Designing a minibinder against a PF11213 family protein

The target is a PF11213 family protein from Bacillota.

Target sequence: MKELIIDRFEEGYVVCETPEGQFDALPRKNLPPEAEEGSVLLVQDDGTIMVDIDKTLRRRAANMYRLKNMLCKRKEQ

Starting binder: GPTLDELLDRIEKIAEMQGKSRKKKIKLVKEELKKFSSVMSEKQKKEVKKIVEKAEKGEIGIMDFFMDIVKVLLSPQ

Predicted structure:
Amino acid sequence: MKELIIDRFEEGYVVCETPEGQFDALPRKNLPPEAEEGSVLLVQDDGTIMVDIDKTLRRRAANMYRLKNMLCKRKEQ
Amino acid sequence: GPTLDELLDRIEKIAEMQGKSRKKKIKLVKEELKKFSSVMSEKQKKEVKKIVEKAEKGEIGIMDFFMDIVKVLLSPQ
């Protein structure tokens, strides 16, 4: 099972990033309909692609928490 | 008059938007940076321009885009 993170959609394919920092491309037709930029994809050994919704939301929340922490010190005046 | 805190608030709100593509979010940030040009040093303007160009080329992900922009705006001039 491989994990990929969607970076962006192109015509006919989606560009993803591996945990190792490499970029890979997947055909758009192979993606579940809920896939969007920032989705965590699980690519199974048989080639089935699923969105890990819980990890997608946790990763998004962690990223926003980091951003808000950076901003917090300035918003206190 | 326009303030750095106001610019940072606008950027935070854009980062939180759901259902908007990376392309739209980048465009909205560019518009806010233009409106608030007066609150940035020449060094900051140059650095944010580079970050926008990298994001438009797909060289950084959307959250890295927001984090890098905020880091520049919060840096000492």

All structures and binding outcomes described here are computed predictions, not measurements.

What does S21T do in a binder loop where Ser21 only grazes the target's Glu37? The swap is predicted to be helpful, and this variant becomes the parent sequence, the design on which further swaps are made. Thr21 grazes the same residue, while binder Asp64 now lies near the like-charged target Glu17. Neither contact explains the gain.

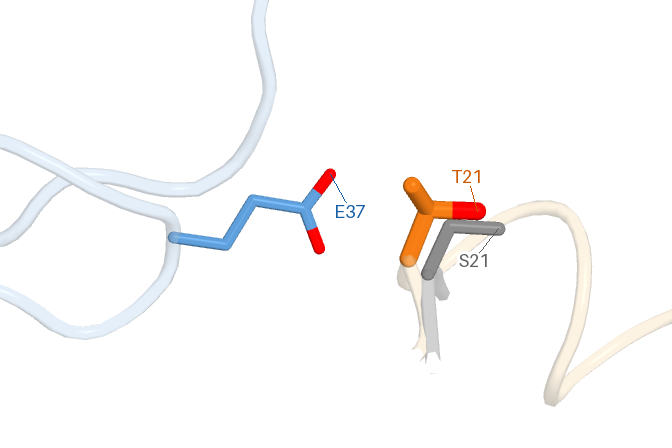
S21T beside target Glu37, with the old side chain gray, the new one orange and the target's residues blue. Throughout, dashed lines are the polar contacts of just the one model drawn; the description keeps to bonds found in a majority of the models.

How does E12R/R22F/E59D/L74M fare? Binder Glu12 and Arg22 form salt bridges with target Lys68 and Asp7, binder Glu59 brushes target Phe23, and binder Leu74 rests against target Met70 and Arg74. The combination is predicted to be very damaging and is dropped. No reliable bound arrangement emerges, so the loss of two salt bridges is only a plausible cause.

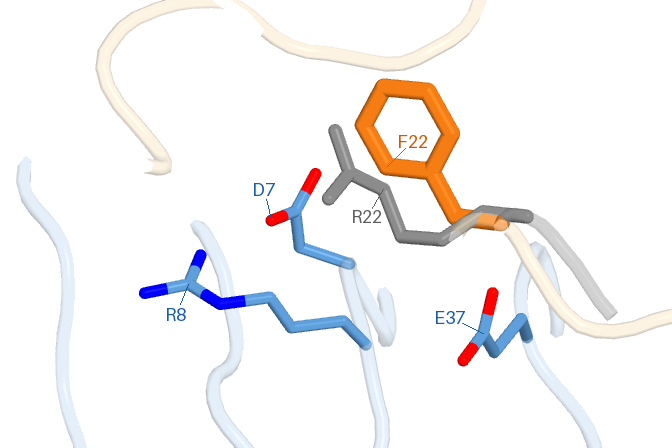
R22F with target Asp7, Arg8 and Glu37.

What about M67F, in the binder's fourth helix, where Met67 lies against target Arg66, Leu67 and Met70? This variant is predicted to bind much more tightly and becomes the parent sequence. Phe67 covers target Asn63, Arg66 and Leu67, although binder Leu74 loses contact with target Met70. A broad, rigid ring probably fits this face of the target helix better than a flexible methionine.

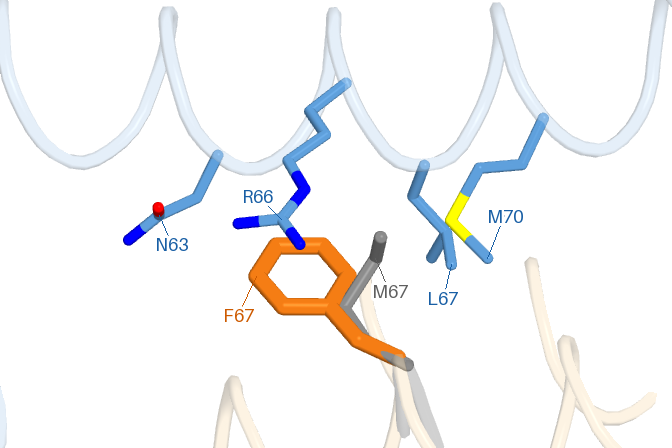
M67F with target Asn63, Arg66, Leu67 and Met70.

What comes of L28M, at a position in the binder's second helix with no lasting target contact? It is predicted to be harmless but brings no gain, and is not kept. Met28 also stays clear of the target, and binder Leu74 regains target Met70 without evident benefit.

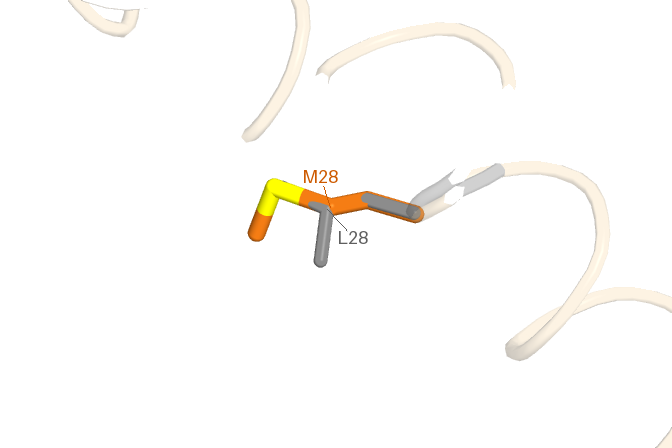
L28M, with no target residue close enough to be drawn.

What happens with D5Y/Q18E/G58M/V70Y? Binder Asp5 forms a salt bridge with target Arg74, and binder Gln18 hydrogen-bonds to target Arg60. The binder's Gly58 skims target Arg8 and Phe23, while its Val70 nestles among target Leu67, Met70 and Leu71. Affinity is expected to fall sharply, so the parent sequence stands. The binder cannot be placed with confidence; tyrosine may be too bulky for the valine's site, but no swap can be blamed alone.

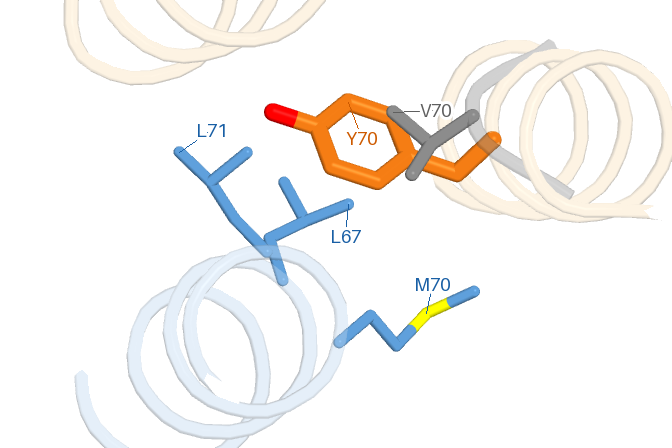
V70Y with target Leu67, Met70 and Leu71.

How does the charge reversal K71D turn out, given that binder Lys71 lightly touches target Met70? It is predicted to be tolerated, with no real change, and the parent sequence stays. Asp71 touches just as lightly, suggesting that charge matters little here. Binder Leu4 and Leu74 pick up contacts with target Arg74 and Met70, respectively.

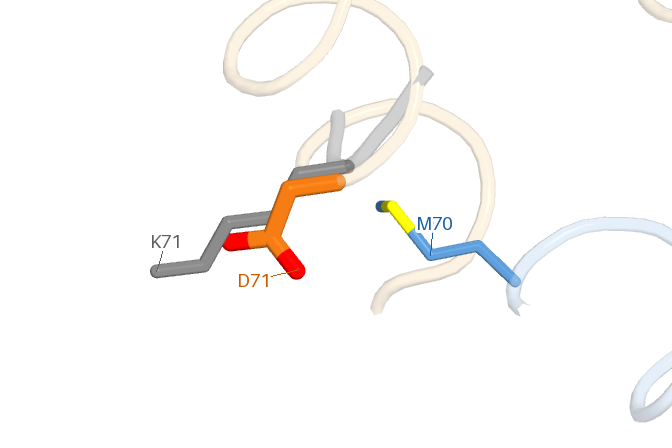
K71D beside target Met70.

What follows from L8F/T21E/D64H/F67E? Binder Leu8 leans on target Leu71 and Arg74, binder Thr21 grazes target Glu37, binder Asp64 sits near target Glu17, and binder Phe67 covers target Asn63, Arg66 and Leu67. The set is predicted to destabilize the complex greatly and is discarded. Phe8 and Glu21 keep the old contacts, His64 hydrogen-bonds to target Glu17, and Glu67 forms a salt bridge with target Arg66. These and other added contacts may not repay the loss of the ring at 67, though that swap is not isolated.

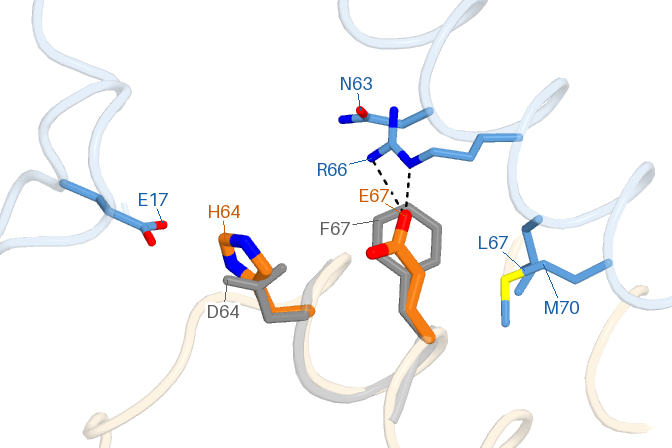
F67E and D64H with target Glu17, Asn63, Arg66, Leu67 and Met70.

What does E59R do where the binder's loop residue Glu59 brushes target Phe23? Predicted binding is about the same, and the swap is left behind. Arg59 makes the same faint contact, so neither charge seems to find a partner.

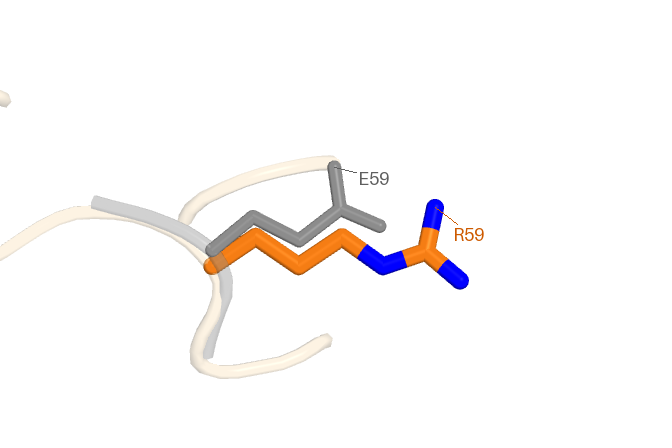
E59R, with no target residue near enough to be shown.

How does E12K/K35E/V48S/K71D compare? Binder Glu12 forms a salt bridge with target Lys68 and lies against target Leu71. The binder's Lys35 and Val48 have no consistent target contact, and its Lys71 skims target Met70. Together the swaps are expected to enhance affinity, and all four enter the parent sequence.

Lys12 keeps target Leu71 but gives up the salt bridge. Binder Leu4 and Leu74 gain target Arg74 and Met70, binder Val70 loses target Leu67 and Leu71, and binder Lys25 approaches the like-charged target Arg60. These mixed changes do not explain the gain. K71D was neutral alone, and the other swaps are not separated.

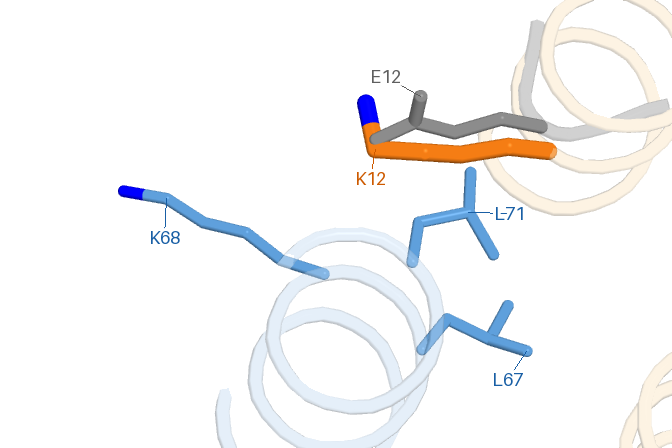
E12K with target Leu67, Lys68 and Leu71.

What is the effect of L8Y in the binder's first helix, where Leu8 leans on target Leu71 and Arg74? The variant is predicted to bind more weakly, so leucine stays. Tyr8 keeps both partners and binder Val70 regains target Leu67, but binder Leu4 loses target Arg74. The larger, more polar ring may fit this spot less neatly.

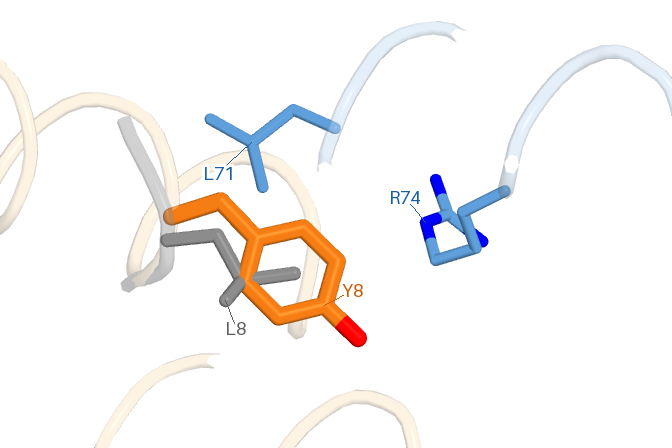
L8Y with target Leu71 and Arg74.

And I62P, where Ile62 in the binder's fourth helix just reaches target Asp7? This swap is predicted to be very harmful and is rejected. Pro62 keeps that faint touch, but binder Glu16 and Gln18 lose their contacts with target Arg60, and binder Arg22 no longer presses against target Asp7. Proline restricts the backbone and lacks an amide hydrogen, so it may alter the helix and shift how the binder sits.

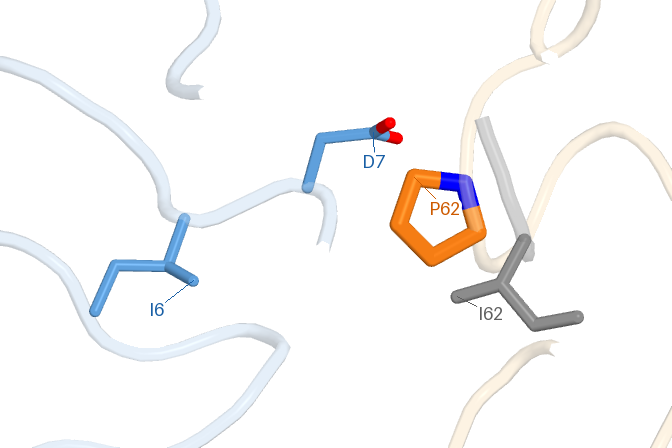
I62P with target Ile6 and Asp7.

What if E59Q removes the charge from binder Glu59, at the edge of target Phe23? The change is predicted to be neutral and is not adopted. Gln59 hardly meets the ring either, which, as with arginine, suggests a position that contributes little.

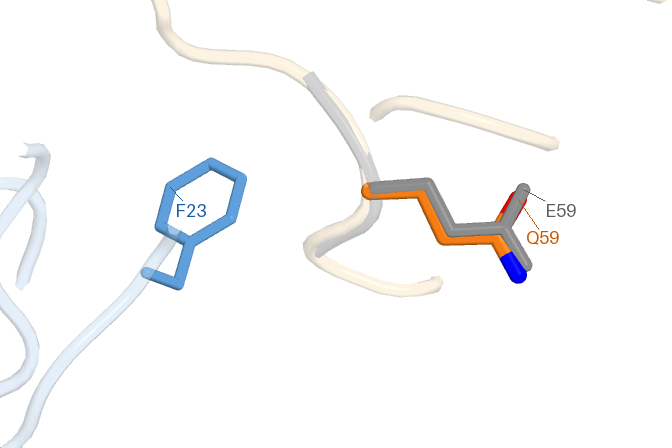
E59Q beside target Phe23.

How does M63Y fare in the fourth helix, where binder Met63 rests on target Asn63 and Met64? It is expected to reduce affinity, and methionine is retained. Tyr63 holds only Asn63. New contacts form elsewhere, including binder Ala15 with target Met64, but binder Glu16 and Gln18 let go of target Arg60. A flexible chain probably spans the two target residues better than a stiff ring.

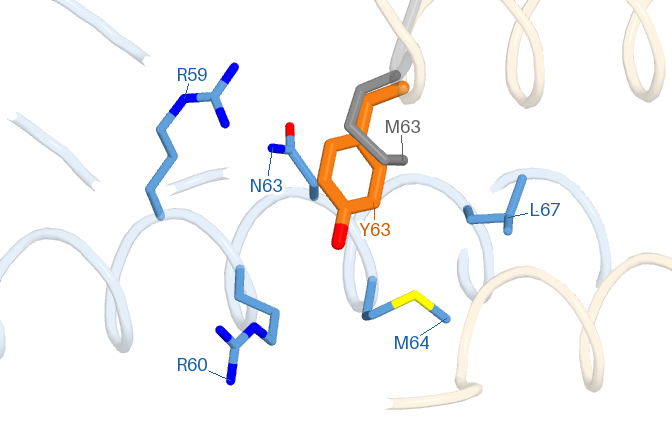
M63Y with target Arg59, Arg60, Asn63, Met64 and Leu67.

What does L8H/D9T/R22L/F67L bring? Binder Leu8 contacts target Leu71 and Arg74, and binder Asp9 grazes that same leucine. Binder Arg22 pairs with target Asp7, lies along target Arg8 and makes a backbone hydrogen bond with target Glu37, while binder Phe67 covers target Asn63, Arg66 and Leu67. Far weaker binding is predicted, and the variant is set aside. There is no dependable model of its complex, but disturbing two nonpolar contacts and a salt bridge at once may be too much.

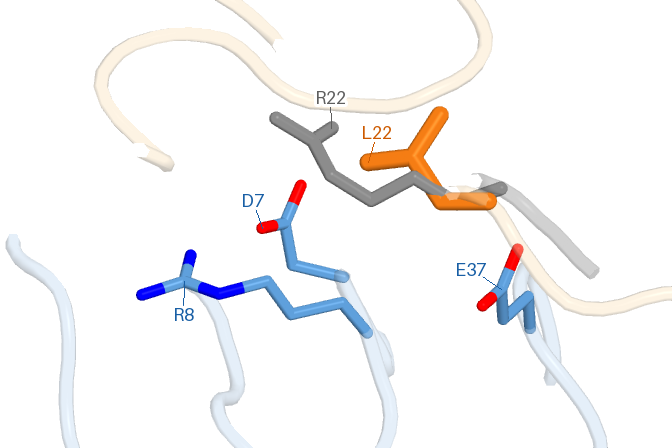
R22L with target Asp7, Arg8 and Glu37.

What about L4M, where Leu4 in the binder's first helix lies against target Arg74? The swap is predicted to be harmless, without improving on the parent sequence, and is not kept. Met4 makes the same contact, presumably because either side chain can rest on the arginine's hydrocarbon stem.

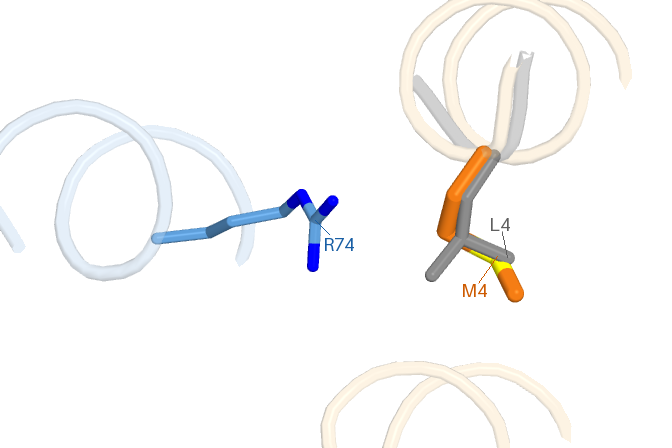
L4M beside target Arg74.

What happens when D5T replaces binder Asp5, the salt bridge partner of target Arg74? Expected affinity hardly moves, and the parent sequence is unchanged. Thr5 hydrogen-bonds to the arginine, while binder Leu4 loses contact with it. A neutral polar group appears able to stand in for the charge.

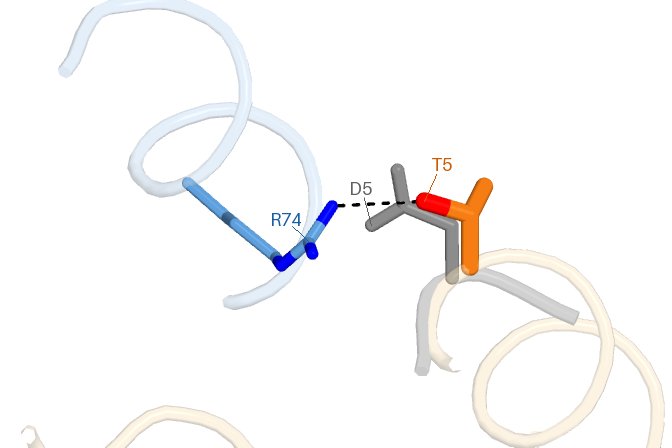
D5T beside target Arg74.

How does F66Y turn out, with binder Phe66 only brushing target Leu67? The added hydroxyl is predicted to be tolerated but no better, so phenylalanine stays. Tyr66 is equally marginal to the interface, and its hydroxyl seems to find no target partner.

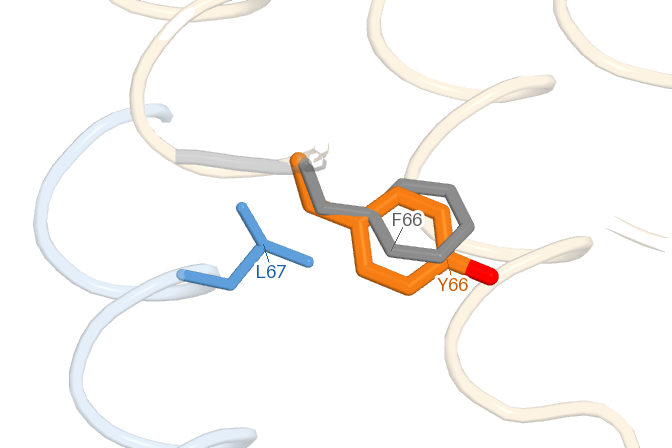
F66Y beside target Leu67.

What does G61H do in the loop where binder Gly61 skims target Asp7, Glu17 and Phe23? It is predicted to destabilize the complex and is not carried forward. His61 settles against target Glu17 and Phe23, so lost contact is not an obvious explanation. The loop may need glycine's small size or backbone freedom.

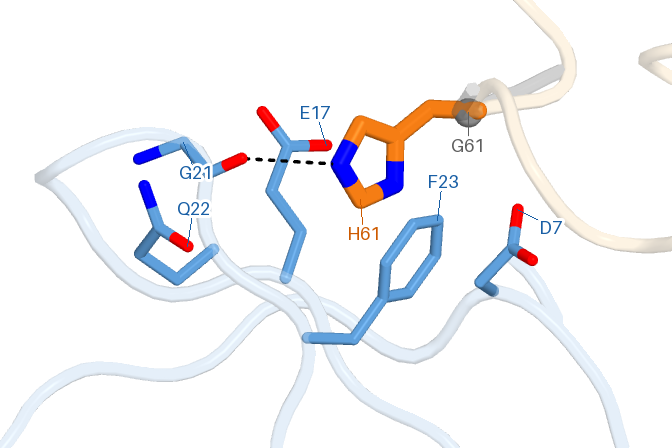
G61H with target Asp7, Glu17, Gly21, Gln22 and Phe23.

What comes of L4R, at the binder leucine that lies against target Arg74? Binding is predicted to be essentially unchanged, and Leu4 stays. Arg4 barely reaches the target arginine, which suggests that close contact at this position is dispensable.

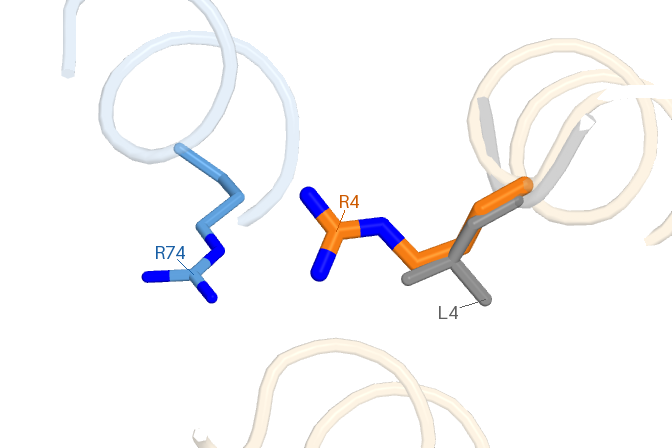
L4R beside target Arg74.

Which design is best overall? It carries E12K/S21T/K35E/V48S/M67F/K71D, has a confidently modelled interface, and is predicted to bind much more tightly than the starting binder.

Final binder: GPTLDELLDRIKKIAEMQGKTRKKKIKLVKEELKEFSSVMSEKQKKESKKIVEKAEKGEIGIMDFFFDIVDVLLSPQ

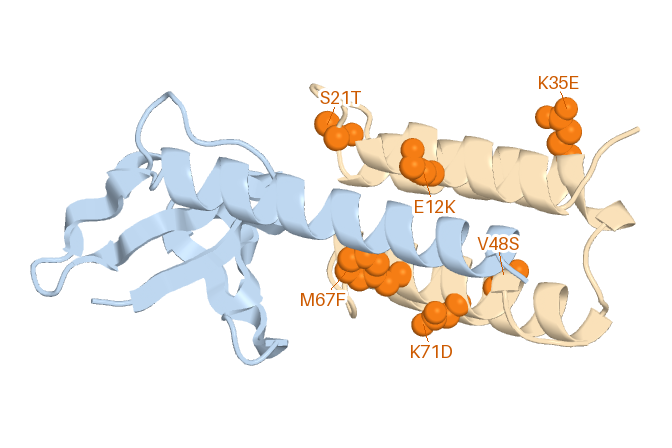
The whole final complex, with the target pale blue, the binder pale orange and the side chains that differ from the start as orange spheres.

What does this target want from a binder? The predictions favor nonpolar side chains along the target helix running from Asn63 to Arg74. The clearest preference is phenylalanine at binder position 67, over target Asn63, Arg66 and Leu67. Rings are not favored everywhere, since binder Met63 and Leu8 each do better than tyrosine. Binder Val70 and Leu74 complete this surface around target Met70, though neither is tested alone.

Around that patch, the favored designs keep binder Arg22 paired with target Asp7, a role supported only by combined swaps. In the final model, binder Glu16 and Gln18 hold target Arg60, and either aspartate or threonine at binder position 5 suits target Arg74. Threonine is preferred to serine at binder position 21, while positions 4, 28, 59, 66 and 71 accept the single swaps tried. The predictions argue against proline at 62, histidine in place of Gly61, and combinations that give up the binder's Arg22 or Phe67, even when new polar contacts appear.